# Fitting a nanobody to chloroplast IF-1

How can a binder cover exposed hydrocarbon while satisfying the polar groups beside it? This site on chloroplastic translation initiation factor IF-1 poses that problem, with leucines and a tyrosine lying among acidic side chains and loop backbone.

Target sequence: MKKKSRLILEGIVTQCLSNGLFRVKLKLNDELIIAYLSGKIRQNFIRIIVGDKVDVELSLYDLTRGRIIHRYRSQNKNS

Starting nanobody: QVQLQESGGGLVQAGGSLRLSCAASGNLSRIAIVGWYRQAPGKEREFVAAIAITGITDYADSVKGRFTISRDNAKNTVYLQMNSLKPEDTAVYYCASTALQYWGQGTQVTVSS

Structure prediction before any mutation:
């Protein structure tokens, strides 16, 4: 099977769009990208809302959208 | 609000080399991915190469070992070094980015046999 390069970046959901799409602000560079939910997120009934921290998988082959593959839970903010 | 402009195309003999440039009007370091794509007449646009802000690169199989993508953040430019060119590399080459989903005018590369 051919190796594919993967780019996974952390971001914050800034907007919920129609048709299951989300706008995400990438932490590394503040770029706004559009992303959809991975099948695993949907299978596990994980609800994504504005303010959620997520991992987004970006494709080097298709620059139009990323894929949300992980939602970090809104846990206590221990310092 | 980053605009991309392609340049560096031209006519070259098979086996020759060209370097394409994708100049960004804004801060290139705010772009997660910049890529090169090409379209020959009557064919679908196809992926050629891409470089991520992290330095990760990837290439279409048809160009691996011959083409090298790189970025120069100081010059706000992404380059595609194309070596060992073949007639089948003849196409209009476009750069695009994750920040902007607009195709530019492209730059023509013609490889004569």
């Amino acid at each position: 099977m051919k190796k594919k390069s993967r780019l996974i970046l952390e971001g914050i959901v800034t907007q919920c769009l129609s048709n299951g799409l989300f706008r995400v602000k990438l932490k590394l560079n503040d770029e706004l990208i559009i992303a959809y939910l991975s099948g695993k997120i949907r299978q596990n009934f994980i609800r994504i809302i504005v303010g959620d921290k997520v991992d987004v998988e970006l494709s080097l082959y298709d620059l139009t959208r990323g894929r949300i593959i992980h939602r970090y839970r809104s846990q206590n903010k221990n310092s | 609000q980053v605009q991309l402009q392609e340049s560096g195309g031209g006519l070259v003999q098979a086996g020759g080399s060209l370097r394409l440039s994708c100049a960004a009007s804004g801060n290139l370091s705010r772009i997660a991915i910049v890529g090169w794509y090409r379209q020959a007449p009557g064919k679908e646009r196809e992926f050629v190469a891409a470089i991520a802000i992290t330095g990760i690169t990837d290439y279409a199989d048809s160009v691996k070992g011959r083409f090298t993508i790189s970025r120069d953040n100081a010059k706000n430019t992404v380059y595609l070094q194309m070596n060992s060119l073949k007639p089948e590399d003849t196409a209009v080459y476009y750069c695009a980015s994750t920040a902007l989903q607009y195709w530019g005018q492209g730059t023509q590369v013609t490889v004569s046999s």

Numbering is sequential along each chain and follows no antibody scheme. All structures and binding outcomes here are computational predictions, not measurements. Each variant is made from the current lead and compared with it, beginning with the starting nanobody.

## 1. T98N

Can asparagine stand in for threonine in CDR3?

Result: The replacement is predicted to be deleterious. Binder Thr98 hydrogen-bonds to target Glu31 and packs against target Leu63. Asparagine may serve this mixed role poorly, but the variant has no reliable pose to inspect.

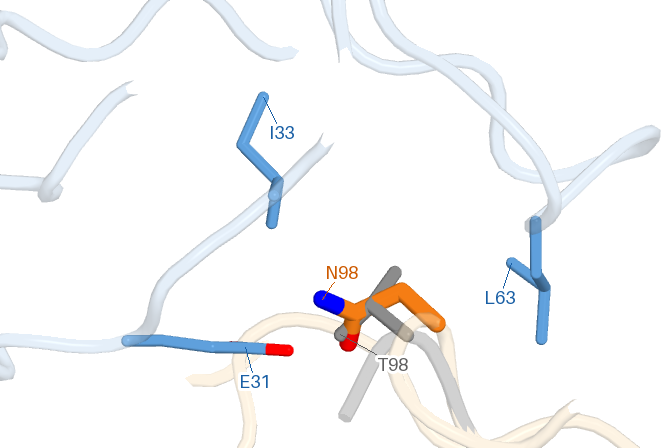
T98N overlaid on the earlier pose near target Glu31, Ile33 and Leu63, with the old side chain gray, the new orange and target residues blue. In every panel, a dashed line is a polar contact in that particular model; the text goes by what most predictions agree on, which may be fewer bonds.

## 2. T57L

What does a leucine do here in CDR2?

Result: Predicted to be beneficial, T57L enters the current lead. A backbone hydrogen bond to target Ser5 gives way to a light touch on target Leu60, while binder Ile56 gains packing against target Leu7. Better nonpolar contact may outweigh the lost bond.

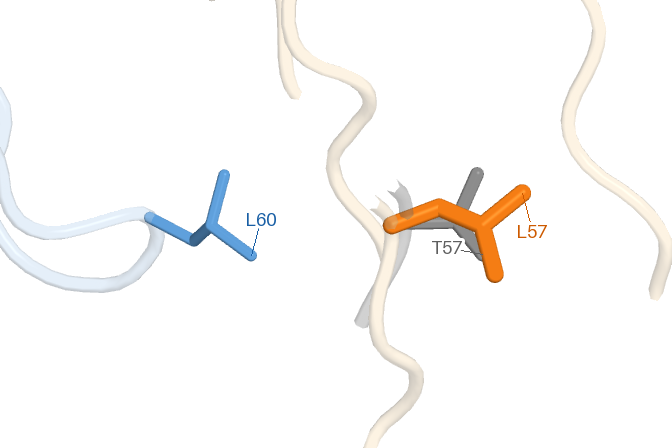
T57L beside target Leu60.

## 3. I33Y+I56V

What follows from enlarging one isoleucine and trimming another?

Result: The pair is predicted to be strongly deleterious. Binder Ile33 in CDR1 contacts target Leu7, Leu58, Leu60 and Leu63, and binder Ile56 also meets Leu7. Tyrosine might crowd this cluster, but no dependable pose emerges and neither replacement is isolated.

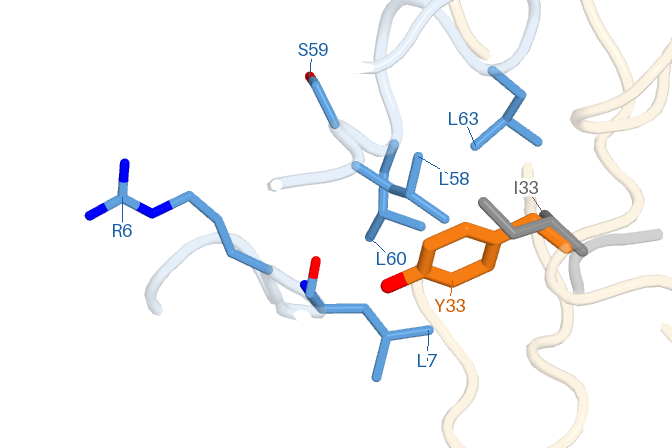
I33Y with target Leu7, Leu58, Leu60 and Leu63.

## 4. S29L+A50L

How do added leucines in CDR1 and CDR2 fare?

Result: Together they are predicted to be deleterious. Binder position 29 gains a backbone hydrogen bond to target Asn29, and position 50 still packs against target Leu60. However, binder Arg30 loses its salt bridge to target Asp30, and binder Ile56 leaves target Leu7. Either replacement could be responsible.

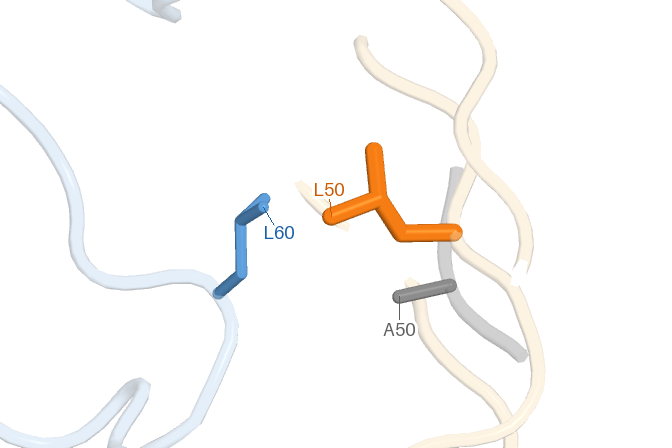
A50L beside target Leu60.

## 5. D58W

Can tryptophan take over from this CDR2 aspartate?

Result: The prediction is deleterious. Binder Asp58 hydrogen-bonds to and packs against target Tyr61. Tryptophan instead bonds to the backbone of target Ser5 and lies against Ser5 and Leu60, while binder Ala50 loses Leu60. The new contacts apparently do not repay the old.

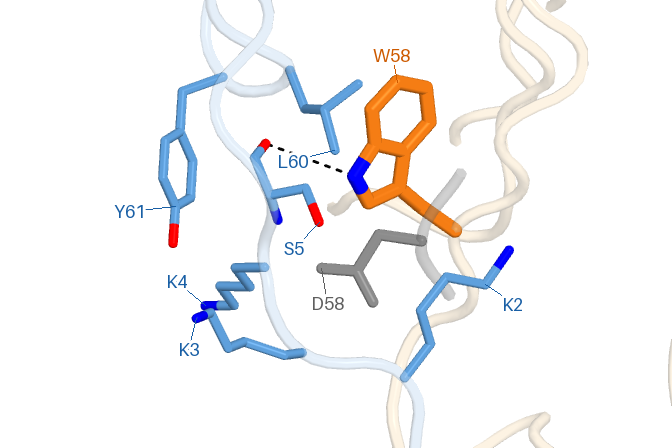
D58W with target Ser5, Leu60 and Tyr61.

## 6. S97D

What does a negative charge do in CDR3?

Result: A strongly deleterious effect is predicted. Binder Ser97 only grazes target Leu63, and the variant cannot be placed reliably. Repulsion from nearby target Glu31 is a plausible cause.

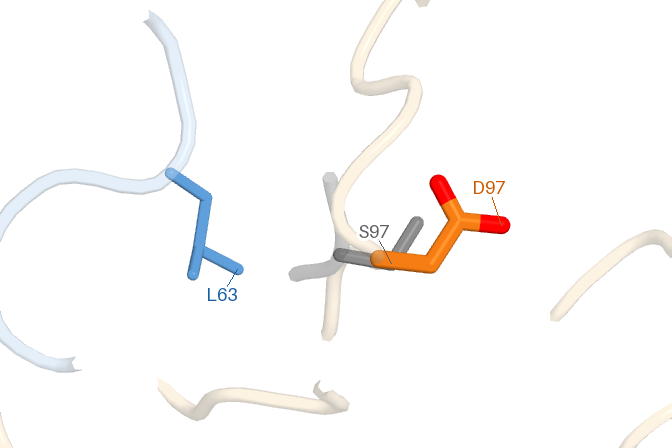
S97D near target Leu63.

## 7. R30N

What happens when CDR1 trades arginine for a short, neutral amide?

Result: R30N is predicted to be strongly beneficial and joins the current lead. Binder position 30 keeps its backbone hydrogen bond to target Asn29 but surrenders the salt bridge to target Asp30.

In CDR3, binder Ala99 and Leu100 gain backbone-to-backbone hydrogen bonds with target Leu63, against which Leu100 also packs. Binder Thr98 loses its Leu63 packing, and Ala99 its bond to target Glu31. The benefit may come from this reseating of CDR3.

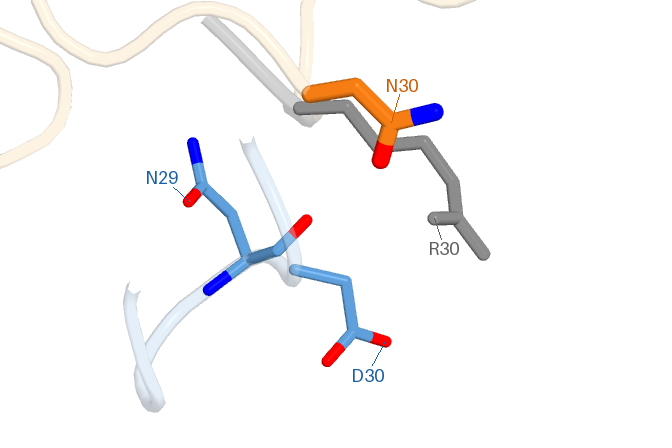
R30N with target Asn29 and Asp30.

## 8. D58W

How does this tryptophan fare with binder Asn30 present?

Result: Here it is predicted to be strongly deleterious. It packs against target Leu60, but both Asp58 and Phe47 of the binder lose their contacts with target Tyr61. Binder Ala50 and Thr54 also lose packing, despite gains around target Asn29, Glu31 and Leu63. Both tryptophan variants suggest that the Tyr61 contact matters.

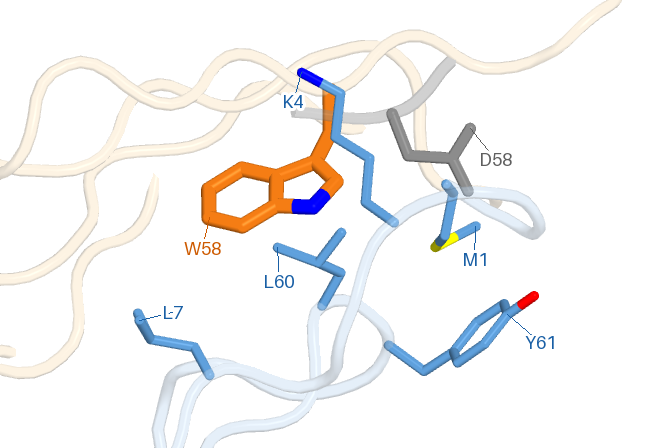
D58W with target Leu7, Leu60 and Tyr61.

## 9. A52G

What is one CDR2 methyl group worth?

Result: Its removal is predicted to be strongly deleterious. Binder Ala52 brushes target Leu7 and Leu60, whereas glycine makes no lasting contact. Binder Ala99 and Leu100 also lose their hold on target Leu63. Added flexibility might unsettle the fit, though local contacts do not explain these distant losses.

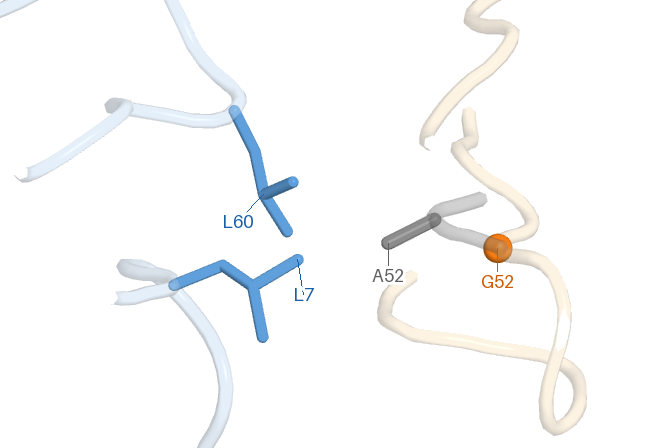
A52G with target Leu7 and Leu60.

## 10. S97R+A99G

What do arginine and glycine bring to CDR3?

Result: The pair is predicted to be beneficial, and both pass into the current lead. Binder position 97 goes from grazing target Leu63 to a salt bridge with target Glu31. Binder Gly99 retains the backbone bond to Leu63 but loses alanine's packing against target Ile33, and binder Leu100 loses its backbone bond. Charge pairing may drive the gain, though neither replacement is tested alone.

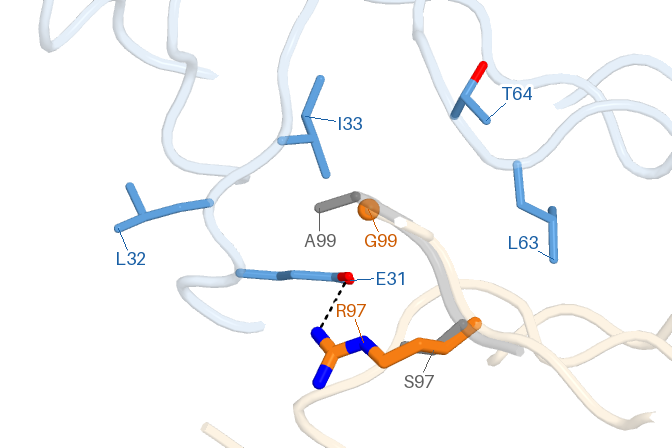
S97R+A99G with target Glu31, Ile33, Leu63 and Thr64.

## 11. I53A+R97G

What if side chains shrink in both CDR2 and CDR3?

Result: The predicted effect is strongly deleterious. Binder position 53 keeps a faint contact with target Leu28 but loses Asn29. Binder Gly97 cannot form the salt bridge to target Glu31, and binder Leu100 leaves target Thr64, although packing against target Leu60 and Leu63 grows. The lost bridge is a likely contributor, but I53A may share the cost.

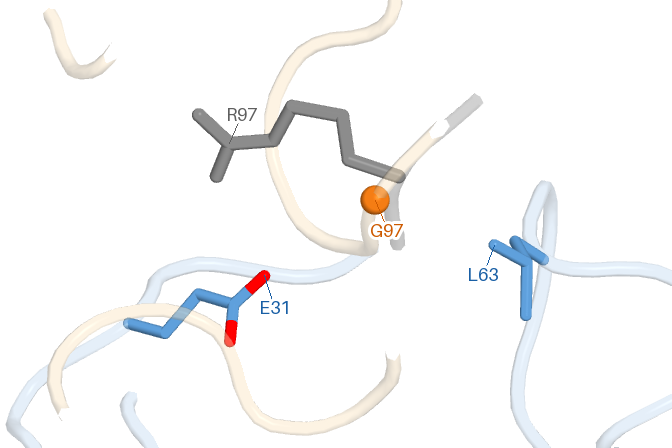
R97G with target Glu31 and Leu63.

## 12. I31R

Does arginine suit this CDR1 position near target Glu31?

Result: It is predicted to be strongly deleterious. Binder Ile31 lightly touches target Asn29 and Glu31, whereas arginine packs against Asn29 without a salt bridge, and the pose shifts. New contacts form, but binder Ser29 and Ala32 lose their backbone bonds to target Asn29 and Glu31, and binder Ile33 leaves target Leu58. CDR1 appears to be pulled out of place.

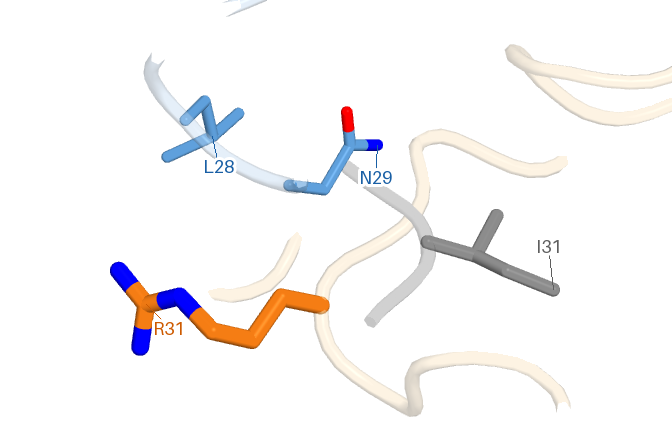
I31R near target Leu28 and Asn29, with the old binder overlaid on the new pose.

## 13. G35Q+I53T

How do polar replacements in CDR1 and CDR2 fare?

Result: This variant is predicted to be strongly deleterious. Where glycine skims target Leu63, binder Gln35 packs against it and bonds to the backbone of target Leu60 and Tyr61. Binder Thr53 loses touch with the target. The pose moves, breaking hydrogen bonds from binder Ser29, Ala32 and Tyr37. Glutamine may need too much room, but the two effects cannot be separated.

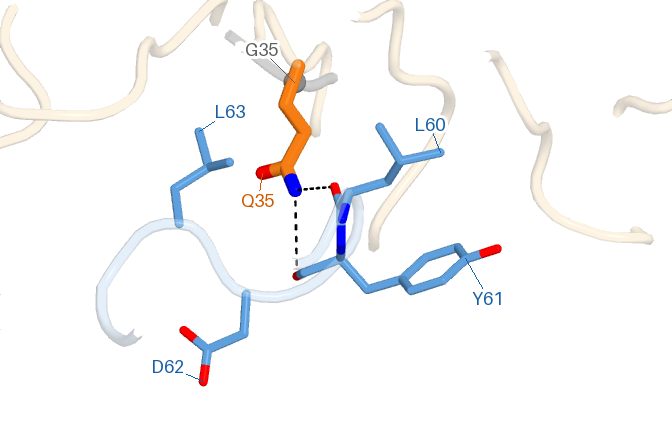
G35Q with target Leu60, Tyr61 and Leu63.

## 14. I56E

Does an acid in CDR2 suit nearby target Arg6?

Result: The prediction is strongly deleterious. Binder Ile56 lightly contacts target Arg6, Leu7 and Leu60. Glutamate brushes only the first two and forms no salt bridge, while binder Asp58 shifts its packing from target Tyr61 to Ser5. An unpaired charge beside leucines is probably costly.

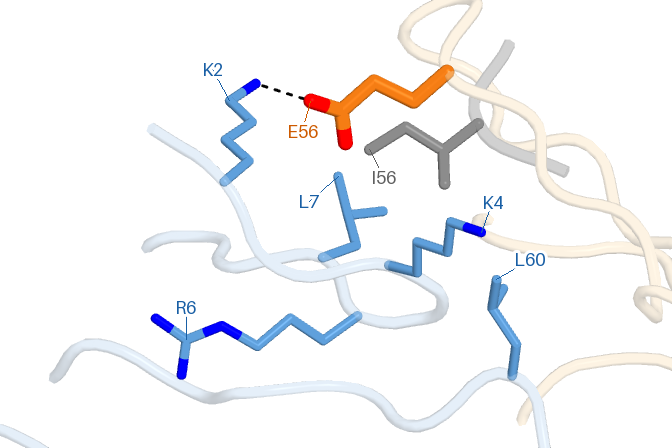
I56E with target Arg6, Leu7 and Leu60.

## 15. T54G

Can glycine replace this CDR2 threonine?

Result: T54G is predicted to be strongly deleterious. Threonine's packing against target Leu7 disappears, as does the backbone bond from binder Ser29 to target Asn29. The side chain probably both covers the leucine and steadies the loop.

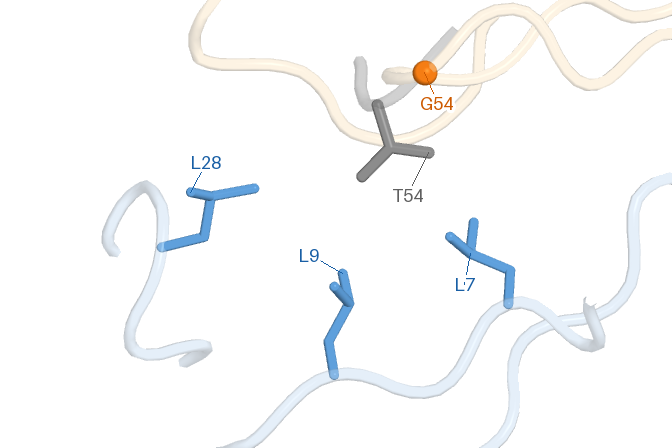
T54G with target Leu7, Leu9 and Leu28.

## 16. I31N

How does a neutral amide fare at this CDR1 position?

Result: A strongly deleterious outcome is predicted. No trustworthy pose emerges, and isoleucine's faint contacts with target Asn29 and Glu31 explain little. Given the arginine result, binder Ile31 may help shape the loop.

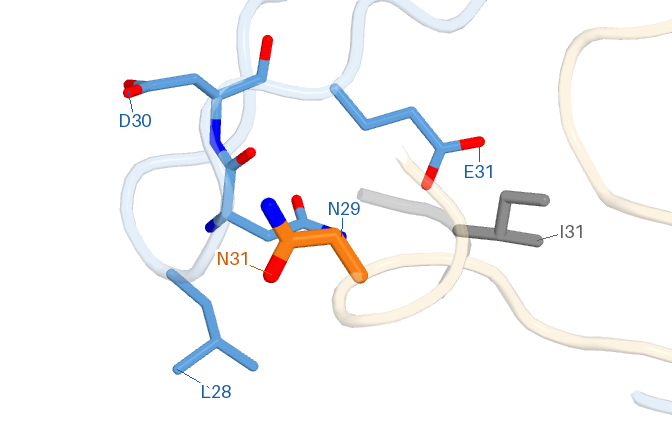
I31N overlaid on the earlier pose near target Asn29, Asp30 and Glu31.

## The final design

The best design comes from variant 10 and carries R30N+T57L+S97R+A99G. It is predicted to bind far better than the starting nanobody, with a confidently modelled interface.

Final nanobody: QVQLQESGGGLVQAGGSLRLSCAASGNLSNIAIVGWYRQAPGKEREFVAAIAITGILDYADSVKGRFTISRDNAKNTVYLQMNSLKPEDTAVYYCARTGLQYWGQGTQVTVSS

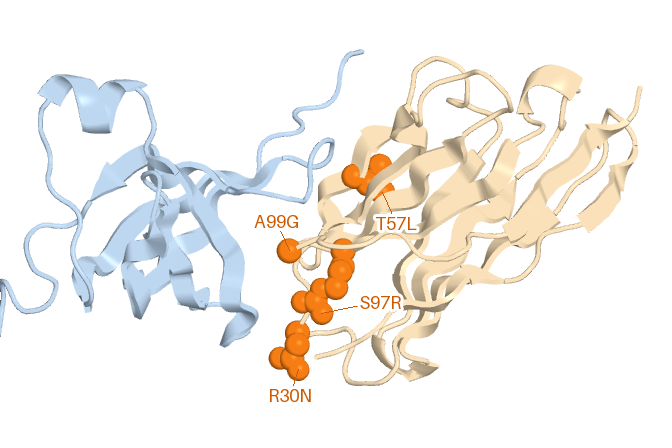
The final complex, with the target pale blue, the binder pale orange and the changed side chains as orange spheres.

## What the target wants

The predictions favor compact side chains over the target's leucines. Binder Ile33 meets Leu7, Leu58, Leu60 and Leu63, supported by Ala50 on Leu60, Thr54 on Leu7 and Leu100 on Leu63. Nonpolar residues also suit binder positions 31, 52, 56 and 57, despite their light contacts.

Target Tyr61 favors aromatic packing from binder Phe47 and a hydrogen bond from binder Asp58. Target Glu31 pairs with a positive charge at binder 97 and a hydroxyl at 98, while asparagine is preferred to arginine at binder 30. Hydrogen bonds involving backbone link binder Ser29, Ala32, Tyr37 and Gly99 to target Asn29, Glu31, Leu60 and Leu63, respectively.

The predictions disfavor acids at binder 56 and 97, tryptophan at 58, glycine at 52 and 54, asparagine at 98, and arginine or asparagine at 31. Extra bulk at 33, 35 or 50 is also suspect, though tested only in pairs.